Biochemist: The target is a GntR family transcriptional regulator from Caldicellulosiruptor, possibly just one domain of it.

Target sequence: MIEFNPNVPIYLQVLEYLKKQIISGKIRPGEKLPSVREMAQKFNINPNTAQRVFQELEREGLSKTERGIGNFVTSDTKLIHDLKEKMAEKIIEDFILAMKEIGYDQQEILNLLNEKLNGEE

Starting minibinder: SKRAALIRLNQDDEREFSEVWNKAEAEADAKEAEAKRRLGGEELKRELKRIEEEKDDYVYEQDDEIERRYAAKRAAILQ

Modelled complex:
Amino acid sequence: MIEFNPNVPIYLQVLEYLKKQIISGKIRPGEKLPSVREMAQKFNINPNTAQRVFQELEREGLSKTERGIGNFVTSDTKLIHDLKEKMAEKIIEDFILAMKEIGYDQQEILNLLNEKLNGEE
Amino acid sequence: SKRAALIRLNQDDEREFSEVWNKAEAEADAKEAEAKRRLGGEELKRELKRIEEEKDDYVYEQDDEIERRYAAKRAAILQ
């Protein structure tokens, strides 16, 4: 169960969660997504909020509604890869800005990353 | 309290979308029922598809406006 940040619209948080599931491969290209009702129940949200999430996924090209059948993750693996790259770039940019804000320069950031990735502390 | 204002704003945001969706769905349902009384076969299939596309386009336009308004309102509170 997701703990929602009350400062951010619920539908955007569920949307981000699903996008991460798609780019990590936990939900595969072409896979059927849960129904609106199943999604609403899983996240304990209003069914119309769940519907809004699917609308946004489809607007971004990450899913397709097949009327009377359900919602399916796109088979466009290039689109999924491009989304993953954009999210990774944003994460790195935010990390670098936050580190510089507390006084780290480029080399200090690189040194810390290397230390953490190698398990040295 | 900025936190309380954001919570209320996000609730209003969701309420507005729900109103748009419920209205659009009711209108589409009525059009589909009418189409089923008058049409059959491939003609009915084409009309049902047209009704669904019309609903989707309307909802997209309305939700895009809702999203813009509430994004601006949230930004004003966070200033």
């Amino acid at each position: 169960m997701i703990e929602f940040n009350p400062n951010v619209p619920i539908y955007l948080q569920v949307l981000e969660y699903l996008k991460k599931q798609i780019i990590s491969g936990k939900i595969r290209p072409g896979e059927k997504l849960p129904s609106v009702r199943e999604m609403a129940q899983k996240f304990n949200i209003n069914p119309n909020t769940a519907q809004r999430v699917f609308q946004e996924l489809e607007r971004e090209g990450l899913s397709k509604t097949e009327r009377g059948i359900g919602n399916f993750v796109t088979s466009d693996t290039k689109l999924i890869h491009d989304l993953k790259e954009k999210m990774a770039e944003k994460i790195i940019e935010d990390f670098i800005l936050a580190m510089k804000e507390i006084g780290y320069d480029q080399q200090e950031i690189l040194n810390l990353l290397n230390e953490k990735l190698n398990g040295e502390e | 309290s900025k936190r309380a204002a954001l919570i209320r704003l996000n609730q209003d945001d969701e309420r507005e979308f729900s109103e748009v969706w419920n209205k659009a769905e009711a209108e589409a349902d009525a059009k589909e029922a009418e189409a089923k009384r008058r049409l059959g076969g491939e003609e009915l299939k084409r009309e049902l598809k047209r009704i669904e596309e019309e609903k989707d386009d309307y909802v997209y336009e309305q939700d895009d406006e809702i999203e813009r308004r509430y994004a601006a309102k949230r930004a004003a509170i966070l200033q």

Structural biologist: All structures and binding outcomes here are computational predictions, and none has been measured.

Biochemist: What do the binder swaps S18G and Y60D do?

Structural biologist: Predicted binding hardly changes, so the start remains our reference. In helix 1, G18 gives up serine's hydrogen bond to target N48. In helix 2, Y60 rests against target Q55, whereas D60 hydrogen-bonds to it and touches target R59. The effects may cancel, or both may be small.

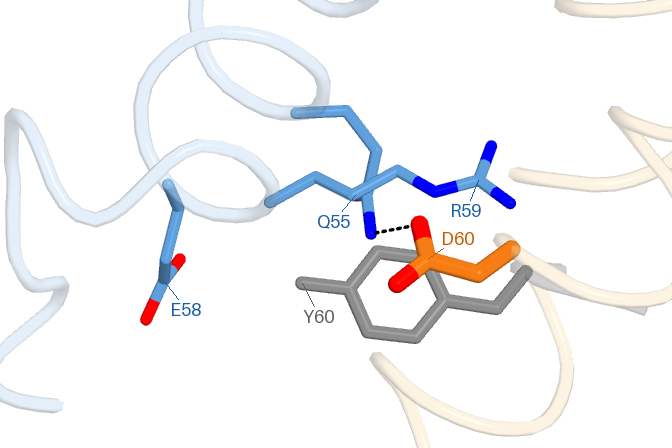
Y60D beside target Q55, E58 and R59, with the old side chain gray, the new one orange and target residues blue. Here and below, any dashes link polar atoms that lie close in one sampled model; the text follows the consensus of the predictions, so the two can differ.

Biochemist: What about R3E with D63A?

Structural biologist: That is a large predicted loss, with no reliable placement of the binder. R3, in helix 1, only grazes the target, but D63, in helix 2, forms a salt bridge with target R52. Alanine cannot supply that charge, which may be the problem.

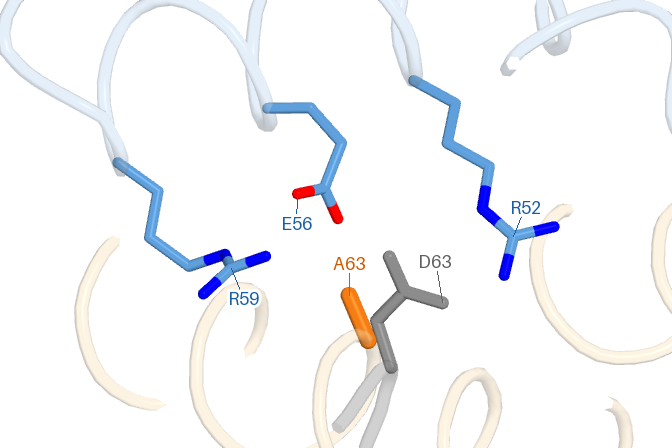
D63A near target R52, E56 and R59.

Biochemist: And E32P, D56N, V59S and E67D together?

Structural biologist: They are predicted to destabilize the complex greatly, leaving its arrangement uncertain. The first three positions make little contact, though proline could disrupt helix 1. In helix 2, E67 hydrogen-bonds to target Y11 and pairs with target R59, and a shorter aspartate might not reach them.

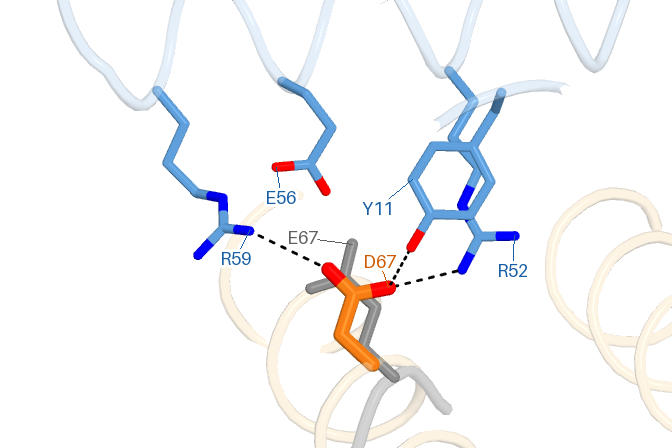
E67D near target Y11, R52, E56 and R59.

Biochemist: Suppose Y60D comes with E67N?

Structural biologist: The modelled interaction gets stronger, and this design becomes the reference. D60 again meets target Q55 and R59. N67 gives up the salt bridge to R59 but keeps the hydrogen bond to target Y11 and adds one to target R52. A neutral amide also removes the charge clash with target E56, a plausible benefit, although neither swap appears alone.

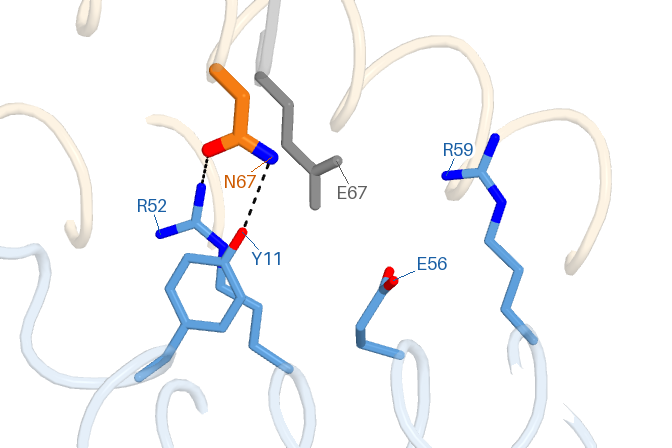
E67N among target Y11, R52, E56 and R59.

Biochemist: From there, how do N22S and N67Q fare?

Structural biologist: The design is predicted to bind more weakly, so we keep the reference. In helix 1, S22 loses asparagine's hydrogen bond to target N48. The longer Q67 bonds to target E56 instead of Y11 and R52, suggesting that an amide's reach matters here.

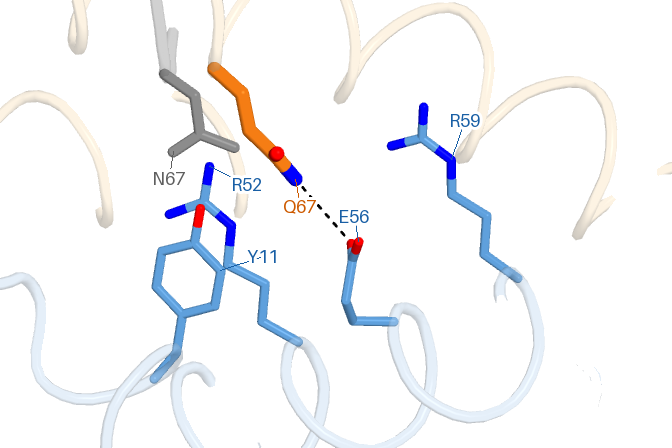
N67Q among target Y11, R52, E56 and R59.

Biochemist: What happens with F17W, E32M, D64N and R74H?

Structural biologist: Predicted binding falls sharply, and no dependable complex emerges. In the reference, F17 of helix 1 lies against target R52, while E32 and D64 form salt bridges to target R67 and R59. R74, late in helix 2, touches the target's P6 to P9 loop. Neutralizing the acids could be costly, but the causes cannot be separated.

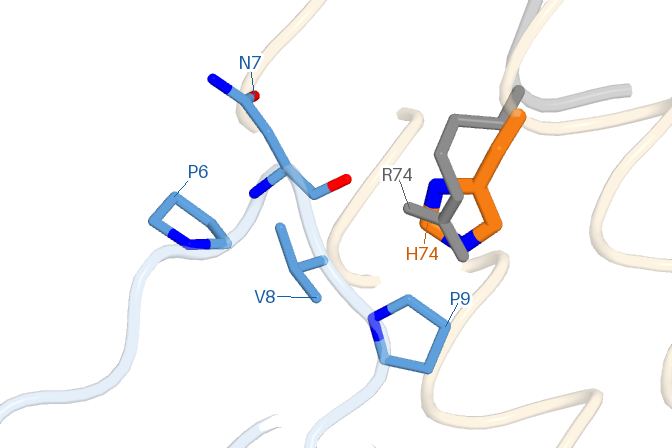
R74H beside target P6, N7, V8 and P9.

Biochemist: How about L6F and S18A, both in helix 1?

Structural biologist: The modelled interaction gets weaker. L6 touches target P6 and N7, while the bulkier phenylalanine touches only N7. A18 still meets target N48 but cannot hydrogen-bond through its side chain. Glycine also lacks that bond in a design with no predicted loss, so I hesitate to blame it.

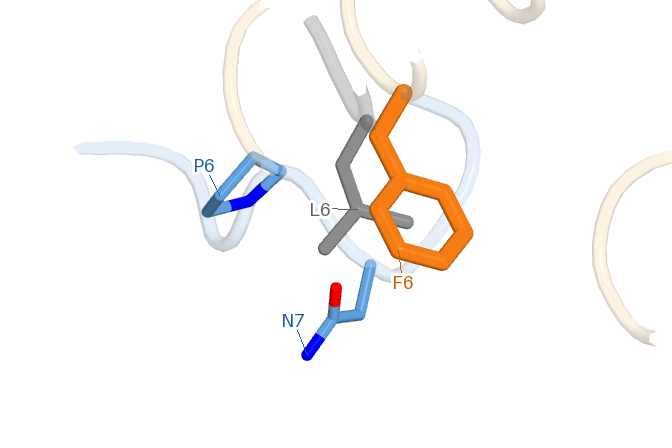
L6F beside target P6 and N7.

Biochemist: And E14K, N22S, D60E and R74Y?

Structural biologist: A large predicted loss follows, with the binder's position unresolved. E14, in helix 1, hydrogen-bonds to target T49, and lysine would bring positive charge toward a surface bearing target R52. The other swaps alter residues that hydrogen-bond to target N48, Q55 and the P6 backbone, so any could contribute.

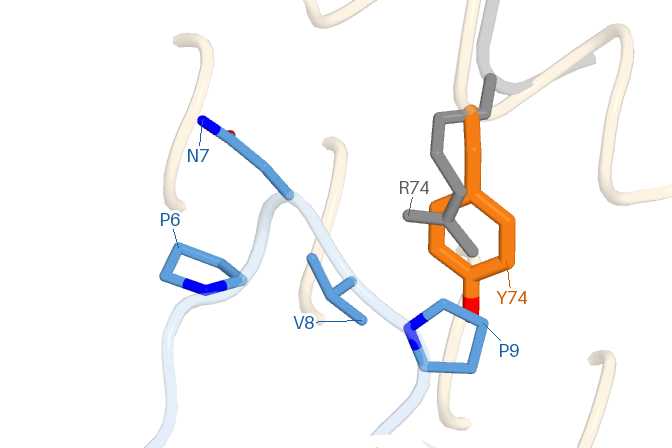
R74Y laid onto the reference pose, near target P6, N7, V8 and P9.

Biochemist: What comes of L6Y, I7V, D56F and D63E?

Structural biologist: This design is predicted to bind far more weakly. Y6 loses leucine's snug contact with the target loop, while V7, like isoleucine, only brushes it. In helix 2, F56 leans on target Q55 without aspartate's hydrogen bond. E63 keeps the salt bridge to target R52 but presses against target E56, where its extra length may bring repulsion.

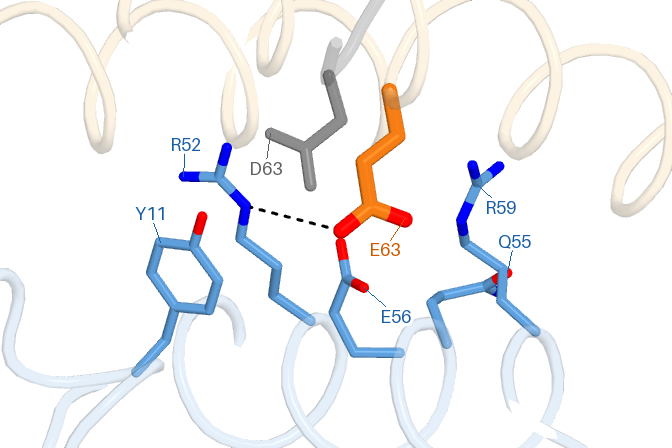
D63E among target Y11, R52, Q55, E56 and R59.

Biochemist: What if N10F and N22L go into helix 1?

Structural biologist: The modelled interaction gets much weaker, and the docking is unclear. N10 hydrogen-bonds to the backbone of target P6, and N22 to target N48. Greasy side chains can do neither, perhaps leaving those polar groups without partners.

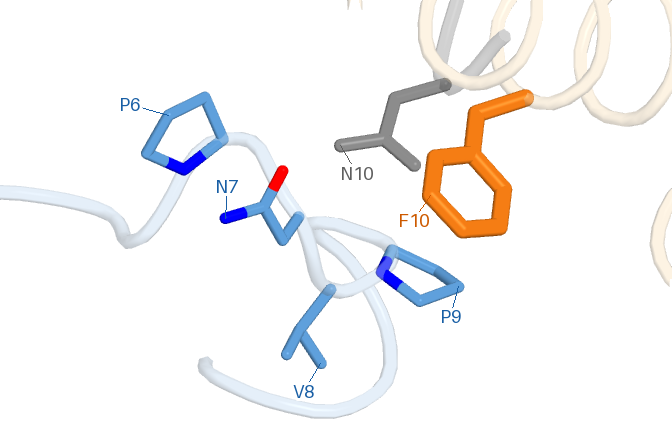
N10F beside target P6, N7, V8 and P9.

Biochemist: And D64W with R74M in helix 2?

Structural biologist: They are predicted to destabilize the complex severely, with no trustworthy geometry. Tryptophan removes the charge that pairs with target R59. Methionine might still lie against target P9, but it cannot replace arginine's hydrogen bond to the P6 backbone.

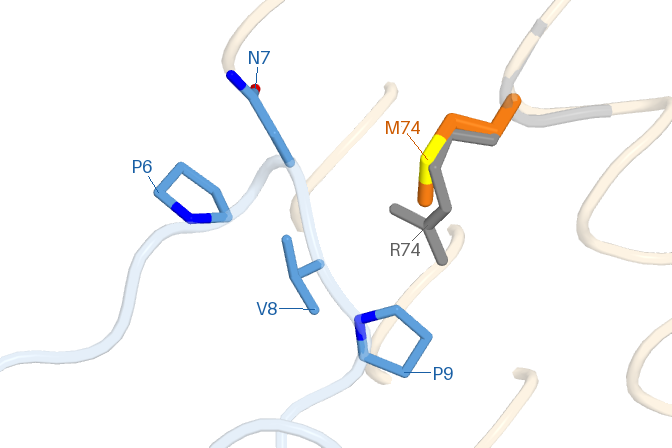
R74M laid onto the reference pose, near target P6, N7, V8 and P9.

Biochemist: What do D13W and D63T do?

Structural biologist: Predicted binding drops steeply, without a credible bound arrangement. D13 from helix 1 and D63 from helix 2 both form salt bridges with target R52. These swaps take that negative charge away, and tryptophan may crowd the site too.

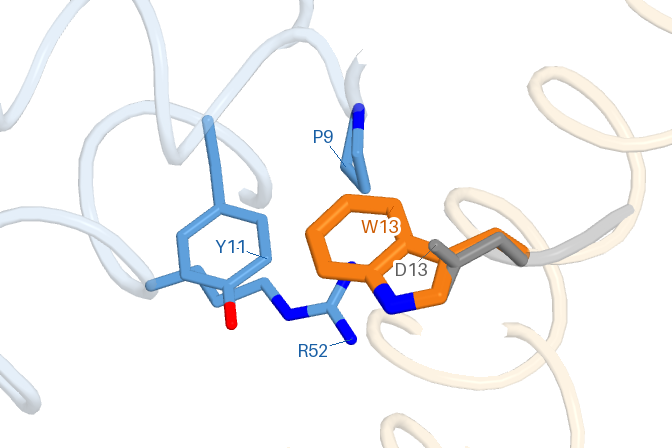
D13W laid onto the reference pose, near target P9, Y11 and R52.

Biochemist: How does D13E with E52R compare?

Structural biologist: It is a large predicted loss, and the binder has no settled position. E13 keeps the charge facing target R52 but lengthens the side chain. Binder E52, in helix 2, pairs with target R67, so arginine there could turn attraction into repulsion. Either change might be responsible.

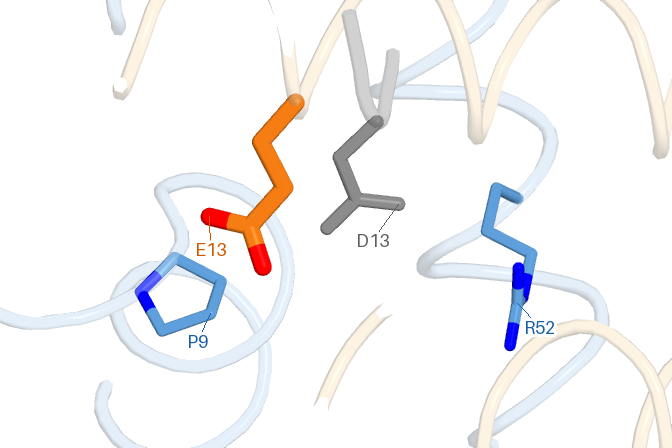
D13E near target P9 and R52.

Biochemist: And D13Q with D56K?

Structural biologist: The design is predicted to bind much more weakly, again without a clear fit. Q13 cannot form a salt bridge with target R52. K56 might suit nearby target E58, but it replaces an aspartate that hydrogen-bonds to target Q55. These three replacements of D13 all accompany predicted losses, though never alone.

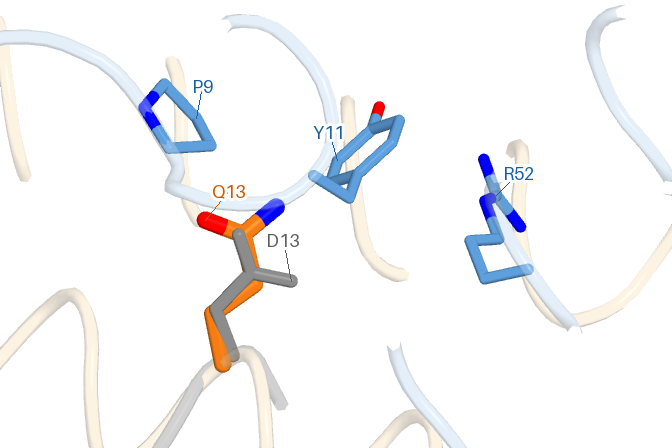
D13Q near target P9, Y11 and R52.

Biochemist: What about I7F in helix 1 and I66M in helix 2?

Structural biologist: The modelled interaction gets far weaker, and the placement is unreliable. The isoleucines only skim target P6 and R52, respectively, so the contacts do not explain this.

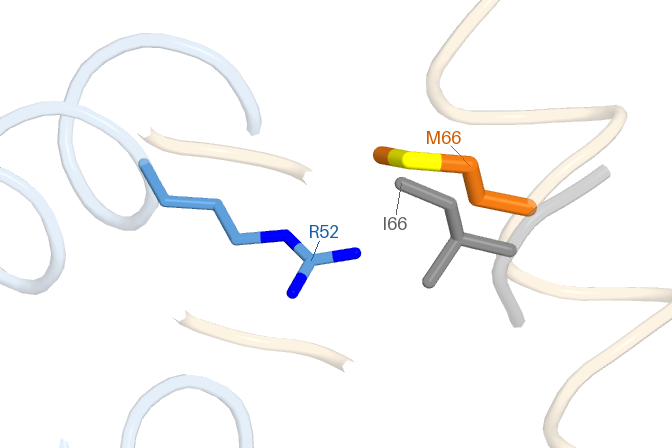
I66M near target R52.

Biochemist: And F17H with R74Y?

Structural biologist: The pair is predicted to destabilize the complex greatly, leaving no convincing model. Histidine offers a smaller, more polar ring to lie against target R52, and tyrosine may not reproduce arginine's hydrogen bond to the target P6 backbone.

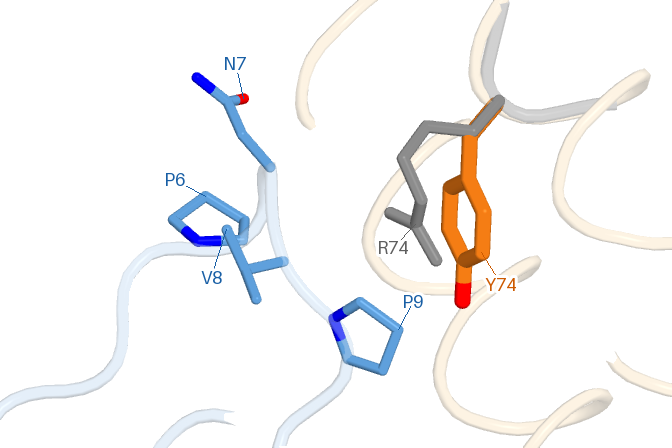
R74Y laid onto the reference pose, beside target P6, N7, V8 and P9.

Biochemist: What happens with E14D and D56N?

Structural biologist: This design is predicted to bind more tightly and becomes the reference. D14 keeps the hydrogen bond to target T49, gives up contact with target I10 and gains a salt bridge to R52. N56 still bonds to target Q55 and replaces a charge clash with target E58 with a hydrogen bond. Both seem helpful, though neither is isolated. Meanwhile, binder N22 and R74 lose their hydrogen bonds, so those appear dispensable.

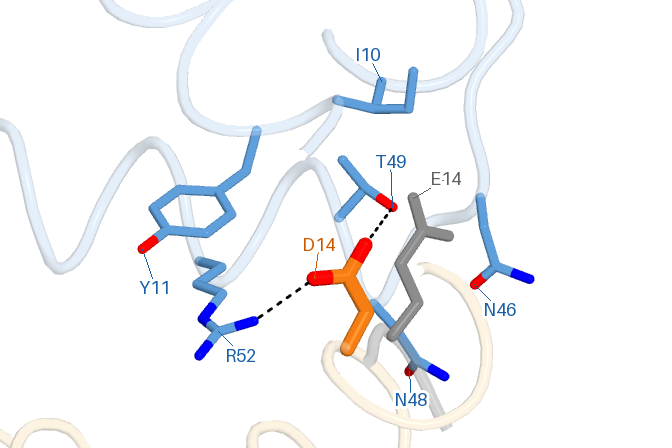
E14D among target I10, Y11, N46, N48, T49 and R52.

Biochemist: And S18G, A28L, I51Y and E52Y?

Structural biologist: They bring a predicted gain, making this the new reference. In helix 1, G18 loses the hydrogen bond to target N48, while L28 reaches target R67, which alanine only grazes. In helix 2, position 51 has no lasting target contact before or after. Y52 gives up glutamate's salt bridge to R67 but lies against it, sheds the charge clash with target E58, and hydrogen-bonds to E58 and target T65. The closer fit around R67 may explain the result, but the swaps share the credit.

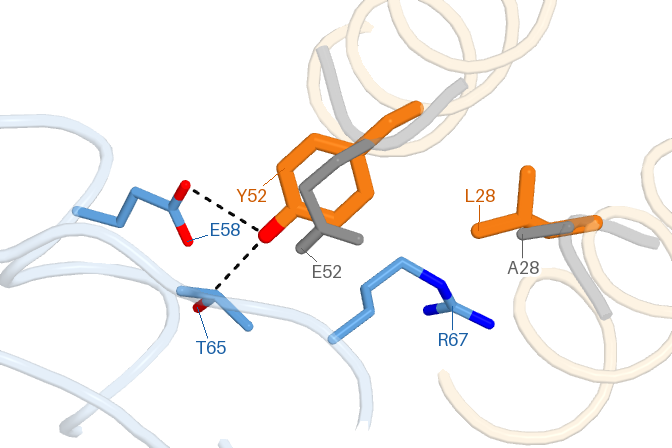
E52Y and A28L around target E58, T65 and R67.

Biochemist: Which design is best overall?

Structural biologist: That one, which is predicted to bind far more tightly than the start and has a confidently modelled interface. It carries E14D, S18G, A28L, I51Y, E52Y, D56N, Y60D and E67N.

Final sequence: SKRAALIRLNQDDDREFGEVWNKAEAELDAKEAEAKRRLGGEELKRELKRYYEEKNDYVDEQDDEINRRYAAKRAAILQ

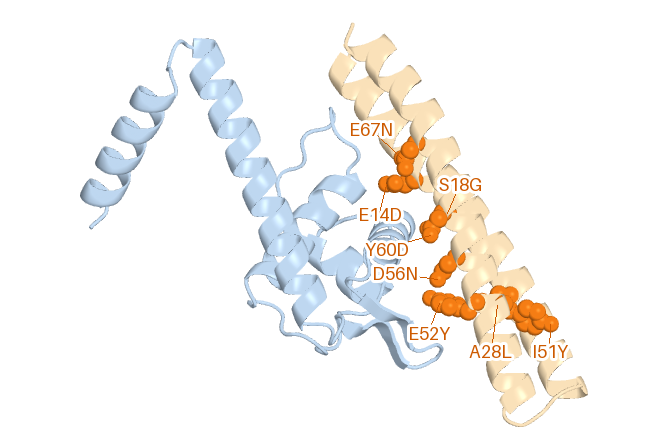
The whole final complex, with the target pale blue, the binder pale orange and side chains that differ from the start as orange spheres.

Biochemist: So what does this target want from a binder?

Structural biologist: The predictions favor acids facing its arginines: binder D13, D14 and D63 at target R52, D60 and D64 at R59, and E25, D29 and E32 at R67. Near the target's acids, they lean toward neutral hydrogen-bonding residues, with binder N67 reaching target Y11 and R52, N56 reaching Q55, and Y52 reaching E58 and T65.

Nonpolar contact comes from binder F17 and W21 around target Q51, F17 and V59 at Q55, and L28 and Y52 at R67. Binder L6, N10 and R74 hold the target's P6 to P9 loop, while hydrogen bonds to target N48 look optional.

The predictions argue against removing or lengthening the aspartates around R52, reversing charges near the arginines, putting aromatic rings against that loop, or pushing more negative charge toward E56 and E58. Since the swaps always come in groups, each single-position preference remains an inference.